The target is a hypervirulence-associated TUDOR domain-containing protein, or possibly one domain of it. The binder, an antibody Fv, starts out at a site rich in lysine and arginine, formed by the target's N-terminal stretch and nearby strand and loop residues. Nothing here has been made or tested in a laboratory: structures and binding effects alike are computed.

Target sequence: MAKYRKGSRVAWNWGNGQGEGKVDSVHTDRVEKTIKGRKQSRNGTDDNPAYVLVQEDGTTVLKLESELEKA

Starting Fv: VH: QVQLQQSAAELARPGASVKMSCKASGYTFTKYEMHWVKQRPGQGLEWIGYIIPQYGNTEYNQNFKDKTTLTADKSSSTAYMQLNSLTSEDSAVYYCARNNDHGAFAYWGQGTLVTVSA VL: DIVLTQSPASLAVSLGQRATISCRASESLLEYGSNLLNWFQQTPGQPPKLLIYGASNLESGVPARFSGSGSGTDFSLNIHPMEEDDTAMYFCQQNYEIPLTFGGGTKLEIK

A model of the two together, with the target as the first chain:
């Protein structure tokens, strides 16, 4: 069971800071998105789903559940 | 057979807190979110939030995040909702509800009436 | 937040006739070919009862005189033929995105 739903706000560590975003979709398989002209991917599983996240500026981010915490 | 049995009605003073329960039976408690819904007399339905009993993870409607605390006890298959700093606006029936496998609230508790009076 | 606007607020229908209740969403509720809109019936003193899930799917045990239609932002609940037991409040509810929201309700009664 996924920890987060569409509309959840989540955070992740990035460099020395923290990113935040809103869950757009949840995937228990491989998800691939073109972000700024480059393909990015995450391999979601039932135990560690992949999340498509959208930041306030419209930026798409891909993360596994294990990389996320509630914002 | 899925059943959600809610605790008895509460009578409270303004400023107090109440904690109500929702005991689940007939399914694996940790496989489903437990949602809470408010209904003031003669009025519509307002979604409060949910808990995922397996992880203790919660999501709140922003209108309730400073008002409510959702918890769950896996060993007793019971979800709890605590309301703090009660005002007359908190007088309502509170329901627990569980989704079916299609994302719709097919199972509801009978409701817990909270009455806040000076 | 997604606002659901129901109309009419109140409706009286003769026995055996058709009742139609509208729900309009402020954003599309369509996700991968499925409309994440549900319909509930509520009689006084009782919890809501699920009638329709996914805009048009009849919940188990609900009479076939209830039906749902619509897609995207515009949805309808249809009751035909109207029966005495159908006097109740009716609510639409979206499960597309948190916070989950309900329509304001429609009171349906026998004319």
């Amino acid at each position: 069971m996924a920890k987060y739903r569409k509309g959840s706000r989540v955070a992740w560590n990035w460099g020395n800071g923290q990113g935040e975003g809103k869950v757009d979709s949840v995937h228990t398989d491989r998800v691939e998105k073109t972000i700024k002209g480059r393909k990015q991917s995450r391999n979601g599983t039932d135990d560690n789903p992949a999340y498509v996240l959208v930041q306030e500026d419209g930026t798409t981010v891909l993360k596994l559940e294990s990389e996320l915490e509630k914002a | 057979q899925v059943q959600l049995q809610q605790s008895a009605a509460e009578l409270a003073r303004p400023g107090a807190s109440v904690k109500m329960s929702c005991k689940a039976s007939g399914y694996t408690f940790t496989k489903y979110e437990m949602h809470w819904v408010k209904q003031r007399p003669g009025q519509g339905l307002e979604w409060i939030g949910y808990i995922i009993p397996q992880y203790g993870n919660t999501e709140y409607n922003q209108n309730f995040k400073d008002k409510t605390t959702l918890t769950a006890d896996k060993s007793s298959s019971t979800a709890y909702m605590q309301l703090n700093s009660l005002t007359s606006e908190d007088s309502a029936v509170y329901y627990c509800a569980r989704n079916n496998d299609h994302g719709a609230f097919a199972y509801w508790g009978q409701g817990t009436l909270v009455t806040v009076s000076a | 937040d997604i606002v659901l606007t129901q109309s009419p607020a109140s409706l009286a229908v003769s026995l055996g006739q058709r009742a139609t209740i509208s729900c309009r969403a402020s954003e599309s509720l369509l996700e991968y070919g499925s409309n994440l809109l549900n319909w509930f019936q509520q009689t006084p003193g009782q919890p809501p009862k699920l009638l329709i899930y996914g805009a048009s799917n009849l919940e188990s045990g609900v009479p076939a005189r209830f039906s749902g239609s619509g897609s995207g932002t515009d949805f309808s609940l249809n009751i035909h033929p109207m029966e005495e037991d159908d006097t109740a409040m009716y609510f639409c509810q979206q499960n597309y995105e948190i916070p989950l929201t309900f329509g304001g309700g429609t009171k349906l009664e026998i004319k």

Numbering runs sequentially along each chain and follows no antibody scheme. Binder residues are marked VH or VL, and all others belong to the target. In the starting model, CDR-H1 and CDR-H2 face M1, K3, R5, S8 and K70, while CDR-L3 lies along R5 to S8 and reaches K22. Each round mutates the best design so far, called the parent sequence, and is compared with it.

Round 1. What does VL E97D, in CDR-L3, do to binding?

Prediction: The variant ranks far worse and is dropped. VL E97 lies against K6 and G7 and forms a salt bridge with K22. With aspartate, the complex cannot be modelled reliably, so the new contacts are unknown. The charge is unchanged but the side chain is one methylene shorter, which suggests that glutamate's reach is needed to meet K22 while covering the residues along the way.

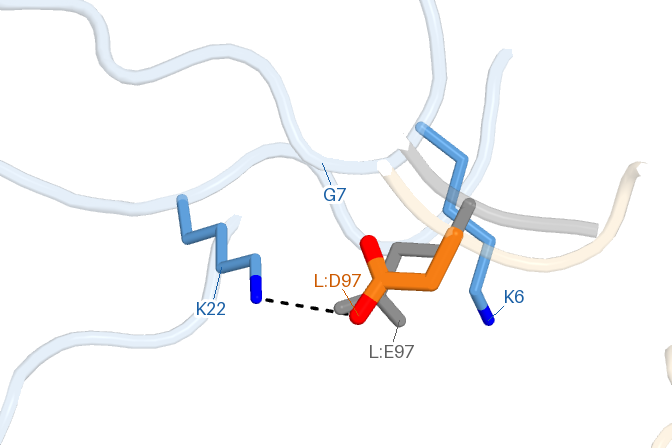
VL E97D with target K6, G7 and K22; in the close-ups the old side chain is gray, the new one orange and the target's residues blue. In every panel, a dashed line is a polar contact in that particular model; the text goes by what most predictions agree on, which may be fewer bonds.

Round 2. How does the Fv fare with VH I52A in CDR-H2 and VL Y96F in CDR-L3?

Prediction: It is predicted to bind far worse, and the parent sequence stays. VH I52 rests against M1 and K3, and VL Y96 against K6, but the variant yields no trustworthy arrangement on the target. Alanine removes most of a hydrophobic side chain suited to methionine and to lysine's carbon stem, whereas phenylalanine removes only a hydroxyl. The first looks the bigger loss, though the two are not tested separately.

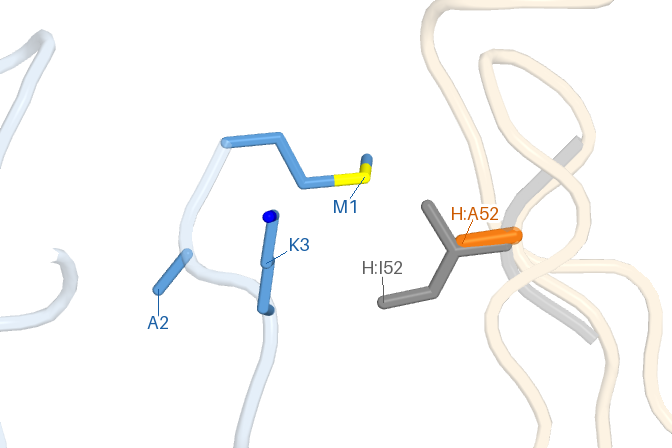
VH I52A, with the variant laid onto the earlier design's pose, beside target M1, A2 and K3.

Round 3. What follows from VL L36K, in CDR-L1?

Prediction: This mutation is expected to help, and it enters the parent sequence. Neither leucine nor lysine keeps a steady hold on the target here, and elsewhere a hydrogen bond from VL N95 to R5 disappears. The contacts do not account for the gain.

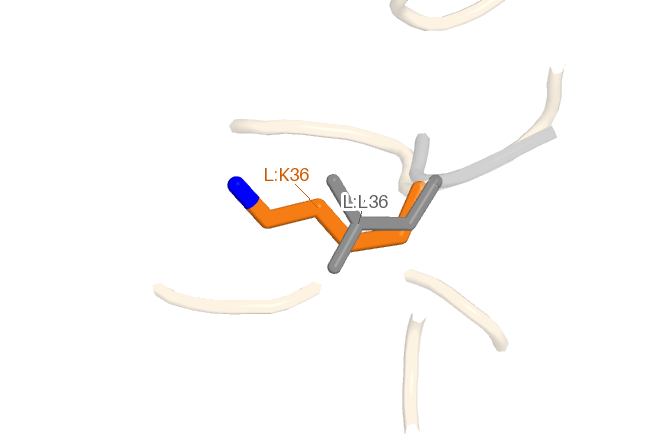
VL L36K, with no target residue close enough to be drawn.

Round 4. How does VH D101K, in CDR-H3, compare?

Prediction: It ranks about the same and is not kept. The mutation reverses a charge, yet neither side chain makes lasting contact with the target, which probably explains why it matters so little.

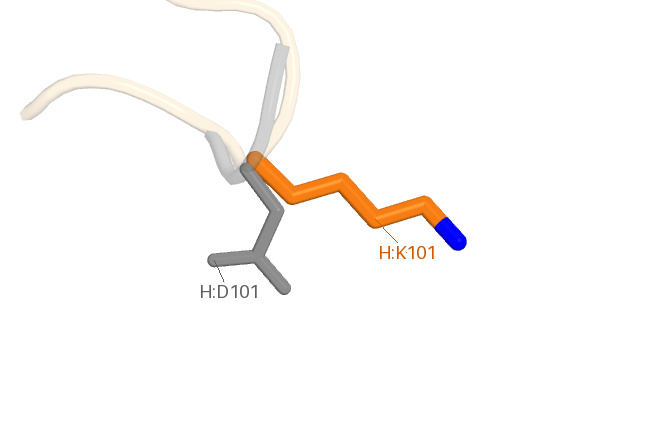
VH D101K, with no target residue near enough to show.

Round 5. What happens when VH Y32V in CDR-H1 is combined with VH Y55D in CDR-H2?

Prediction: The pair is expected to hurt, so the parent sequence stands. VH Y32 only grazes M1, while VH Y55 lies against K3. Neither replacement engages the target steadily, and VH I52 also loses K3, although the VL N95 hydrogen bond to R5 returns. Aspartate might seem a natural partner for lysine, but it lacks a ring to cover the lysine's carbon stem. That lost packing is a plausible cause, though a share for VH Y32V cannot be excluded.

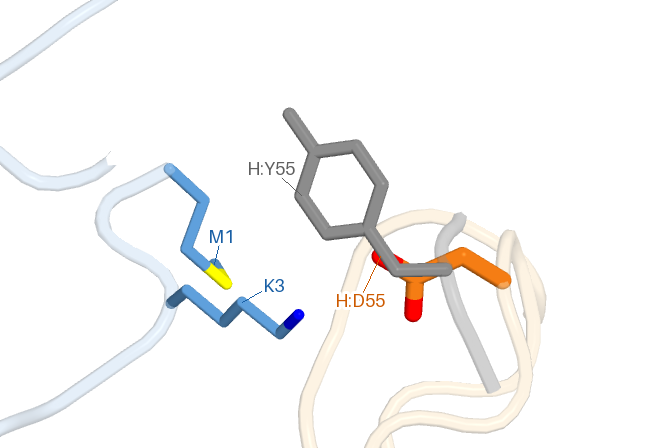
VH Y55D beside target M1 and K3.

Round 6. What is the effect of VL I98L, in CDR-L3?

Prediction: Predicted binding is essentially unchanged, and isoleucine stays. VL I98 sits against R5, G7 and S8, and its backbone hydrogen-bonds to that of K6. Leucine keeps all of this except S8. Meanwhile VH E59 gains packing against S8, and VL N95 again bonds to R5. A main-chain hydrogen bond can survive a change of side chain, which may be why the swap is tolerated.

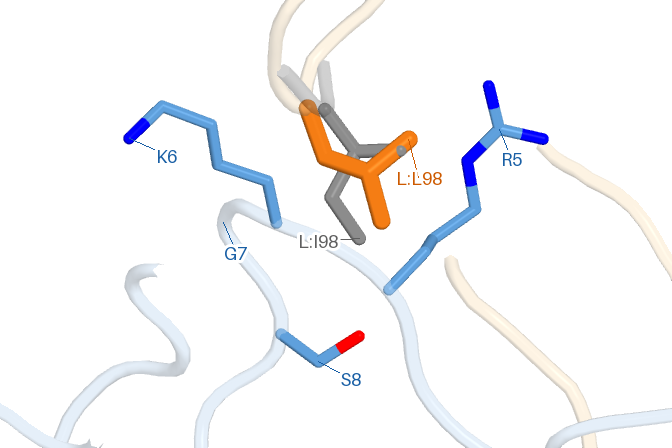
VL I98L alongside target R5, K6, G7 and S8.

Round 7. Where does VH Q54K, in CDR-H2, leave the design?

Prediction: The variant is predicted to bind better and becomes the parent sequence. Neither glutamine nor lysine has a stable target contact, so the interface offers no direct explanation. Simple charge attraction is an unconvincing one too, since the nearby target surface is itself positive.

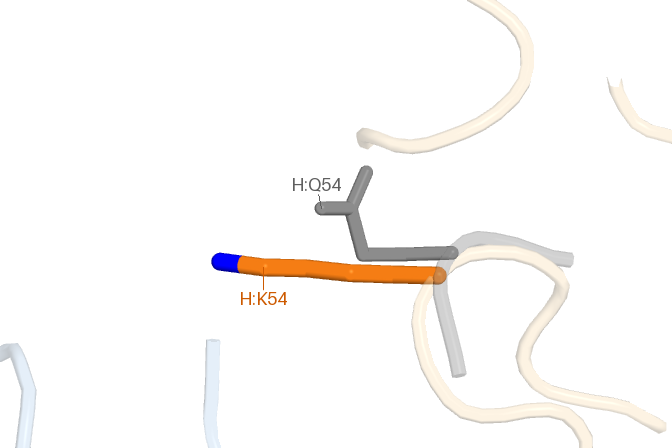
VH Q54K, with no target residue within drawing range.

Round 8. What does VL Y96M, in CDR-L3, bring?

Prediction: It ranks worse and is set aside. Tyrosine lies against K6, whereas methionine only brushes it, and a regained hydrogen bond from VL N95 to R5 does not make up the difference. A flat, rigid ring probably supports the lysine better than a flexible chain does. The phenylalanine variant in round 2 carried a second mutation, so whether the hydroxyl also matters remains open.

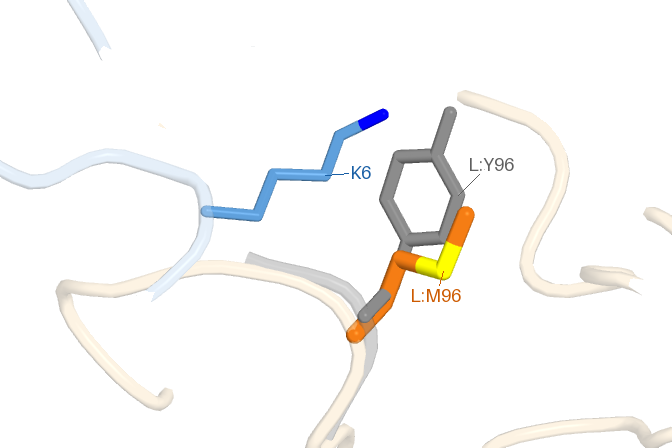
VL Y96M next to target K6.

Round 9. How does VH D101K behave now that the parent sequence carries VH K54?

Prediction: Again it is expected to make little difference, and aspartate is retained. This CDR-H3 position still has no steady partner on the target with either charge.

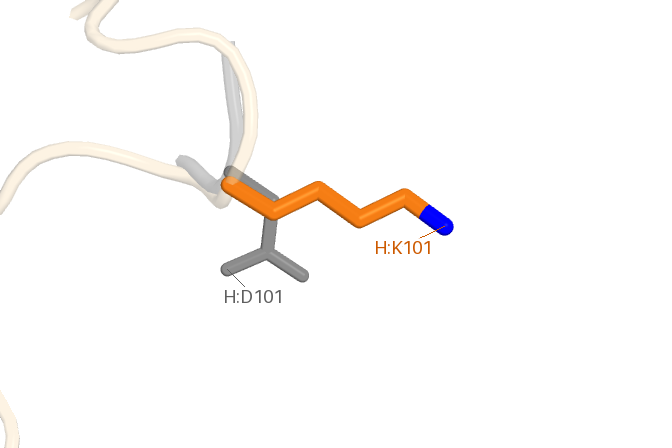
VH D101K, with no target residue close enough to appear.

Round 10. What comes of VH Y55H together with VH E59D, both in CDR-H2?

Prediction: The double mutant is predicted to bind worse and is not carried forward. In this parent sequence, VH Y55 hydrogen-bonds to the backbone of M1 and packs against M1 and K3. The smaller histidine keeps the bond and the K3 contact but gives up packing on M1. At VH 59, aspartate preserves the hydrogen bond to S8 but loses the salt bridge with K70. Elsewhere, VH N57 settles against K3 and VL E97 leaves G7. Both replacements seem too short to do the whole job, and either could be responsible.

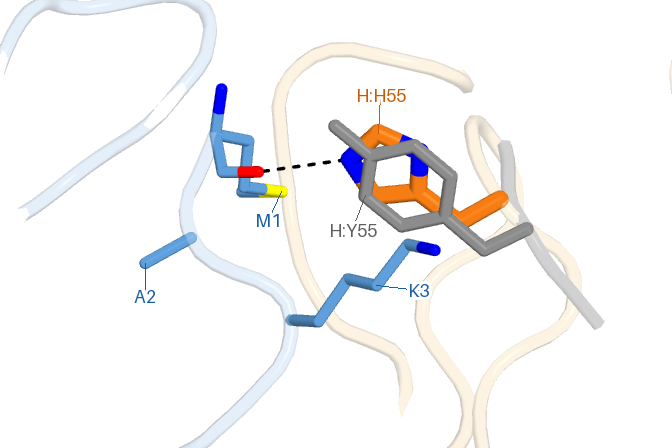
VH Y55H with target M1, A2 and K3.

Round 11. What does VL I98V, in CDR-L3, change?

Prediction: The variant ranks level with the parent sequence, which is kept. Like leucine, valine holds on to R5, G7 and the backbone bond with K6 while losing S8. The hydrogen bond from the VH T58 backbone to K70 and the contact of VL E97 with G7 also lapse, at no evident cost. The exact shape of this aliphatic side chain appears to be secondary.

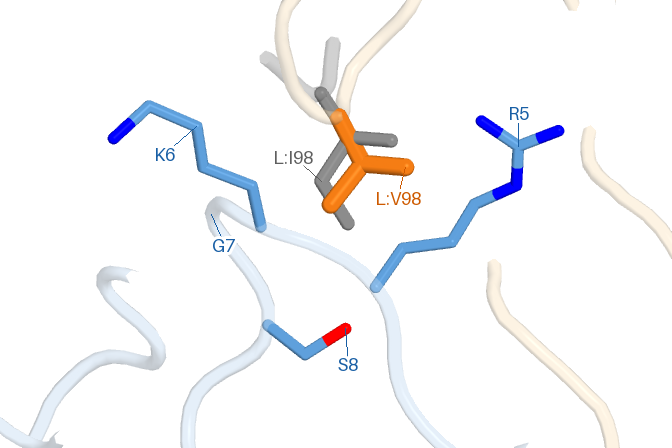
VL I98V beside target R5, K6, G7 and S8.

Round 12. How do VL Y32R in CDR-L1 and VL N95D in CDR-L3 perform together?

Prediction: They are expected to help, and both join the parent sequence. VL Y32 simply leans on S25, whereas arginine hydrogen-bonds to the backbone of V26 and to H27. Its length and its donor-rich guanidinium group suit this stretch of target strand. VL 95 only skims R5 as either asparagine or aspartate. The new hydrogen bonds point to the arginine, but the acid could add longer-range attraction to R5, and neither mutation is tested alone.

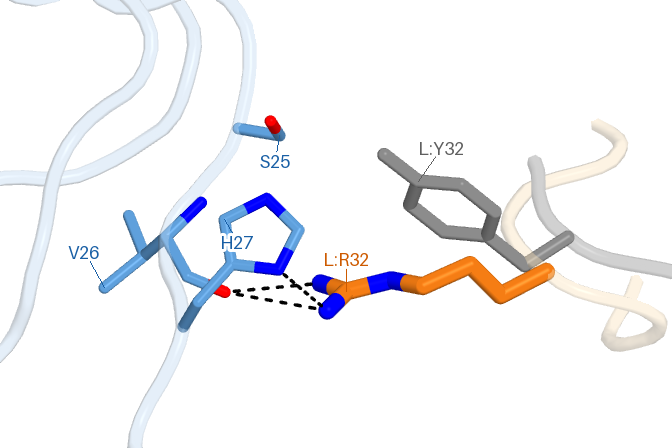
VL Y32R with target S25, V26 and H27.

Round 13. What is the result of VH E33Q, in CDR-H1?

Prediction: The Fv is predicted to bind far worse, so glutamate stays. VH E33 forms a salt bridge with R5, while glutamine makes only glancing contact with M1 and R5. The backbone of VL D95 gains a hydrogen bond to R5, and VL E97 loses its contact with G7. Because glutamine is nearly the same size as glutamate, this single mutation strongly suggests that the negative charge is what counts.

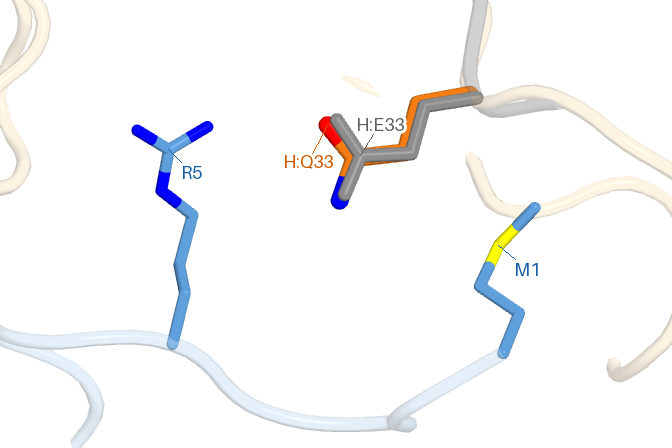
VH E33Q near target M1 and R5.

Round 14. What happens with VL R32M in CDR-L1 and VL D95G in CDR-L3?

Prediction: This combination ranks worse, leaving the parent sequence in place. Methionine is long but cannot donate the hydrogen bonds that arginine makes to V26 and H27, and it just brushes H27. Glycine, like aspartate, has only marginal contact with R5. The result fits a role for the arginine, but VL 95 loses its charge at the same time, so the two effects remain entangled.

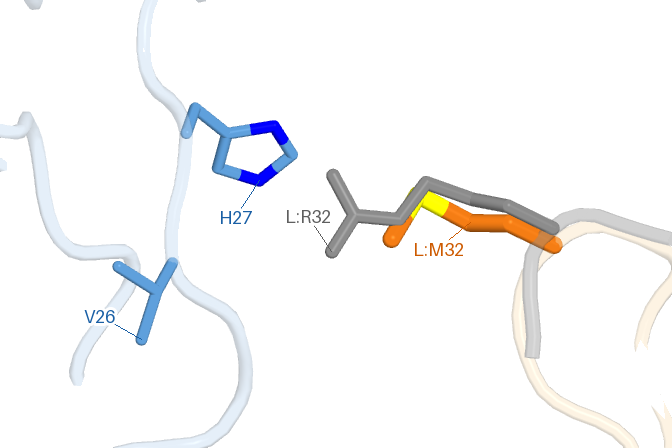
VL R32M beside target V26 and H27.

Round 15. How does VL I98V fare alongside VL R32 and VL D95?

Prediction: No appreciable change is expected, and isoleucine remains. As in round 11, valine keeps R5, G7 and the backbone bond to K6 but loses S8, while VH T58 releases K70 and VL E97 releases G7.

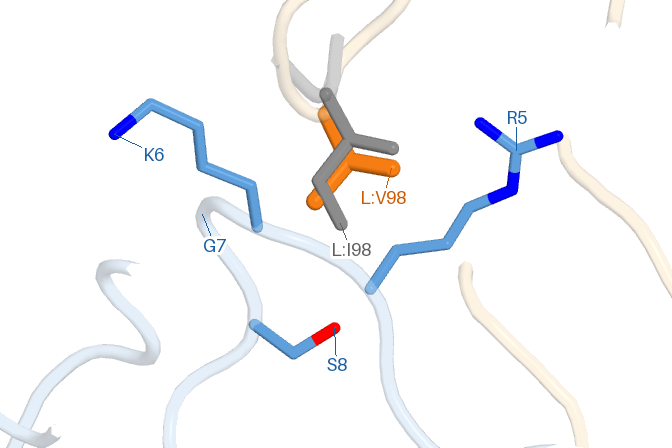
VL I98V with target R5, K6, G7 and S8.

The best design overall is the one from round 12, carrying VH Q54K, VL Y32R, VL L36K and VL N95D. It is predicted to bind far better than the starting Fv, and its interface is modelled with confidence.

Final Fv: VH: QVQLQQSAAELARPGASVKMSCKASGYTFTKYEMHWVKQRPGQGLEWIGYIIPKYGNTEYNQNFKDKTTLTADKSSSTAYMQLNSLTSEDSAVYYCARNNDHGAFAYWGQGTLVTVSA VL: DIVLTQSPASLAVSLGQRATISCRASESLLERGSNKLNWFQQTPGQPPKLLIYGASNLESGVPARFSGSGSGTDFSLNIHPMEEDDTAMYFCQQDYEIPLTFGGGTKLEIK

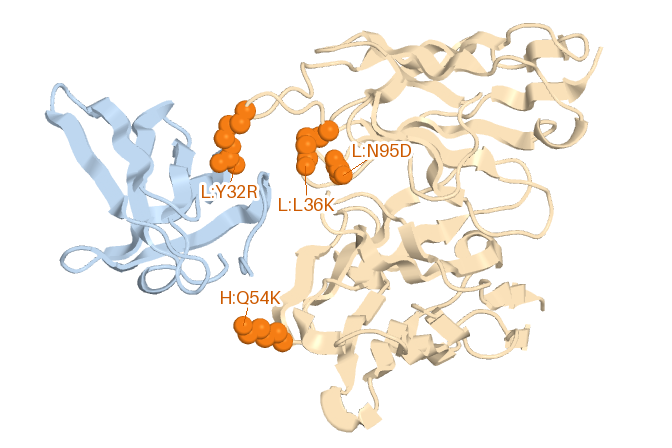
The whole final complex, with the target in pale blue, the binder in pale orange and the side chains that differ from the start as orange spheres.

For this target, the predictions favor acids long enough to reach its basic residues: VH E33 for R5, VL E97 for K22 and, less certainly, VH E59 for K70 and S8. They favor aromatic or hydrophobic cover for the N-terminal side chains, with VL Y96 against K6 and, on the evidence of paired mutations, VH I52 and VH Y55 against M1 and K3. VH Y50 against R5 and the VH N57 hydrogen bond to the K3 backbone persist in the final model but are never varied.

At VL 98, isoleucine, leucine and valine all preserve the backbone bond to K6 and rank alike. A long hydrogen-bond donor, VL R32, is favored toward V26 and H27 in company with VL D95. Lysines at VL 36 and VH 54 are also favored, for reasons the contacts do not reveal, while VH 101 accepts either charge. The changes to avoid are those predicted to weaken binding: neutralizing or shortening the salt-bridging glutamates, trimming the side chains that cover M1, K3 and K6, and stripping the polar groups from VL 32 and VL 95 together.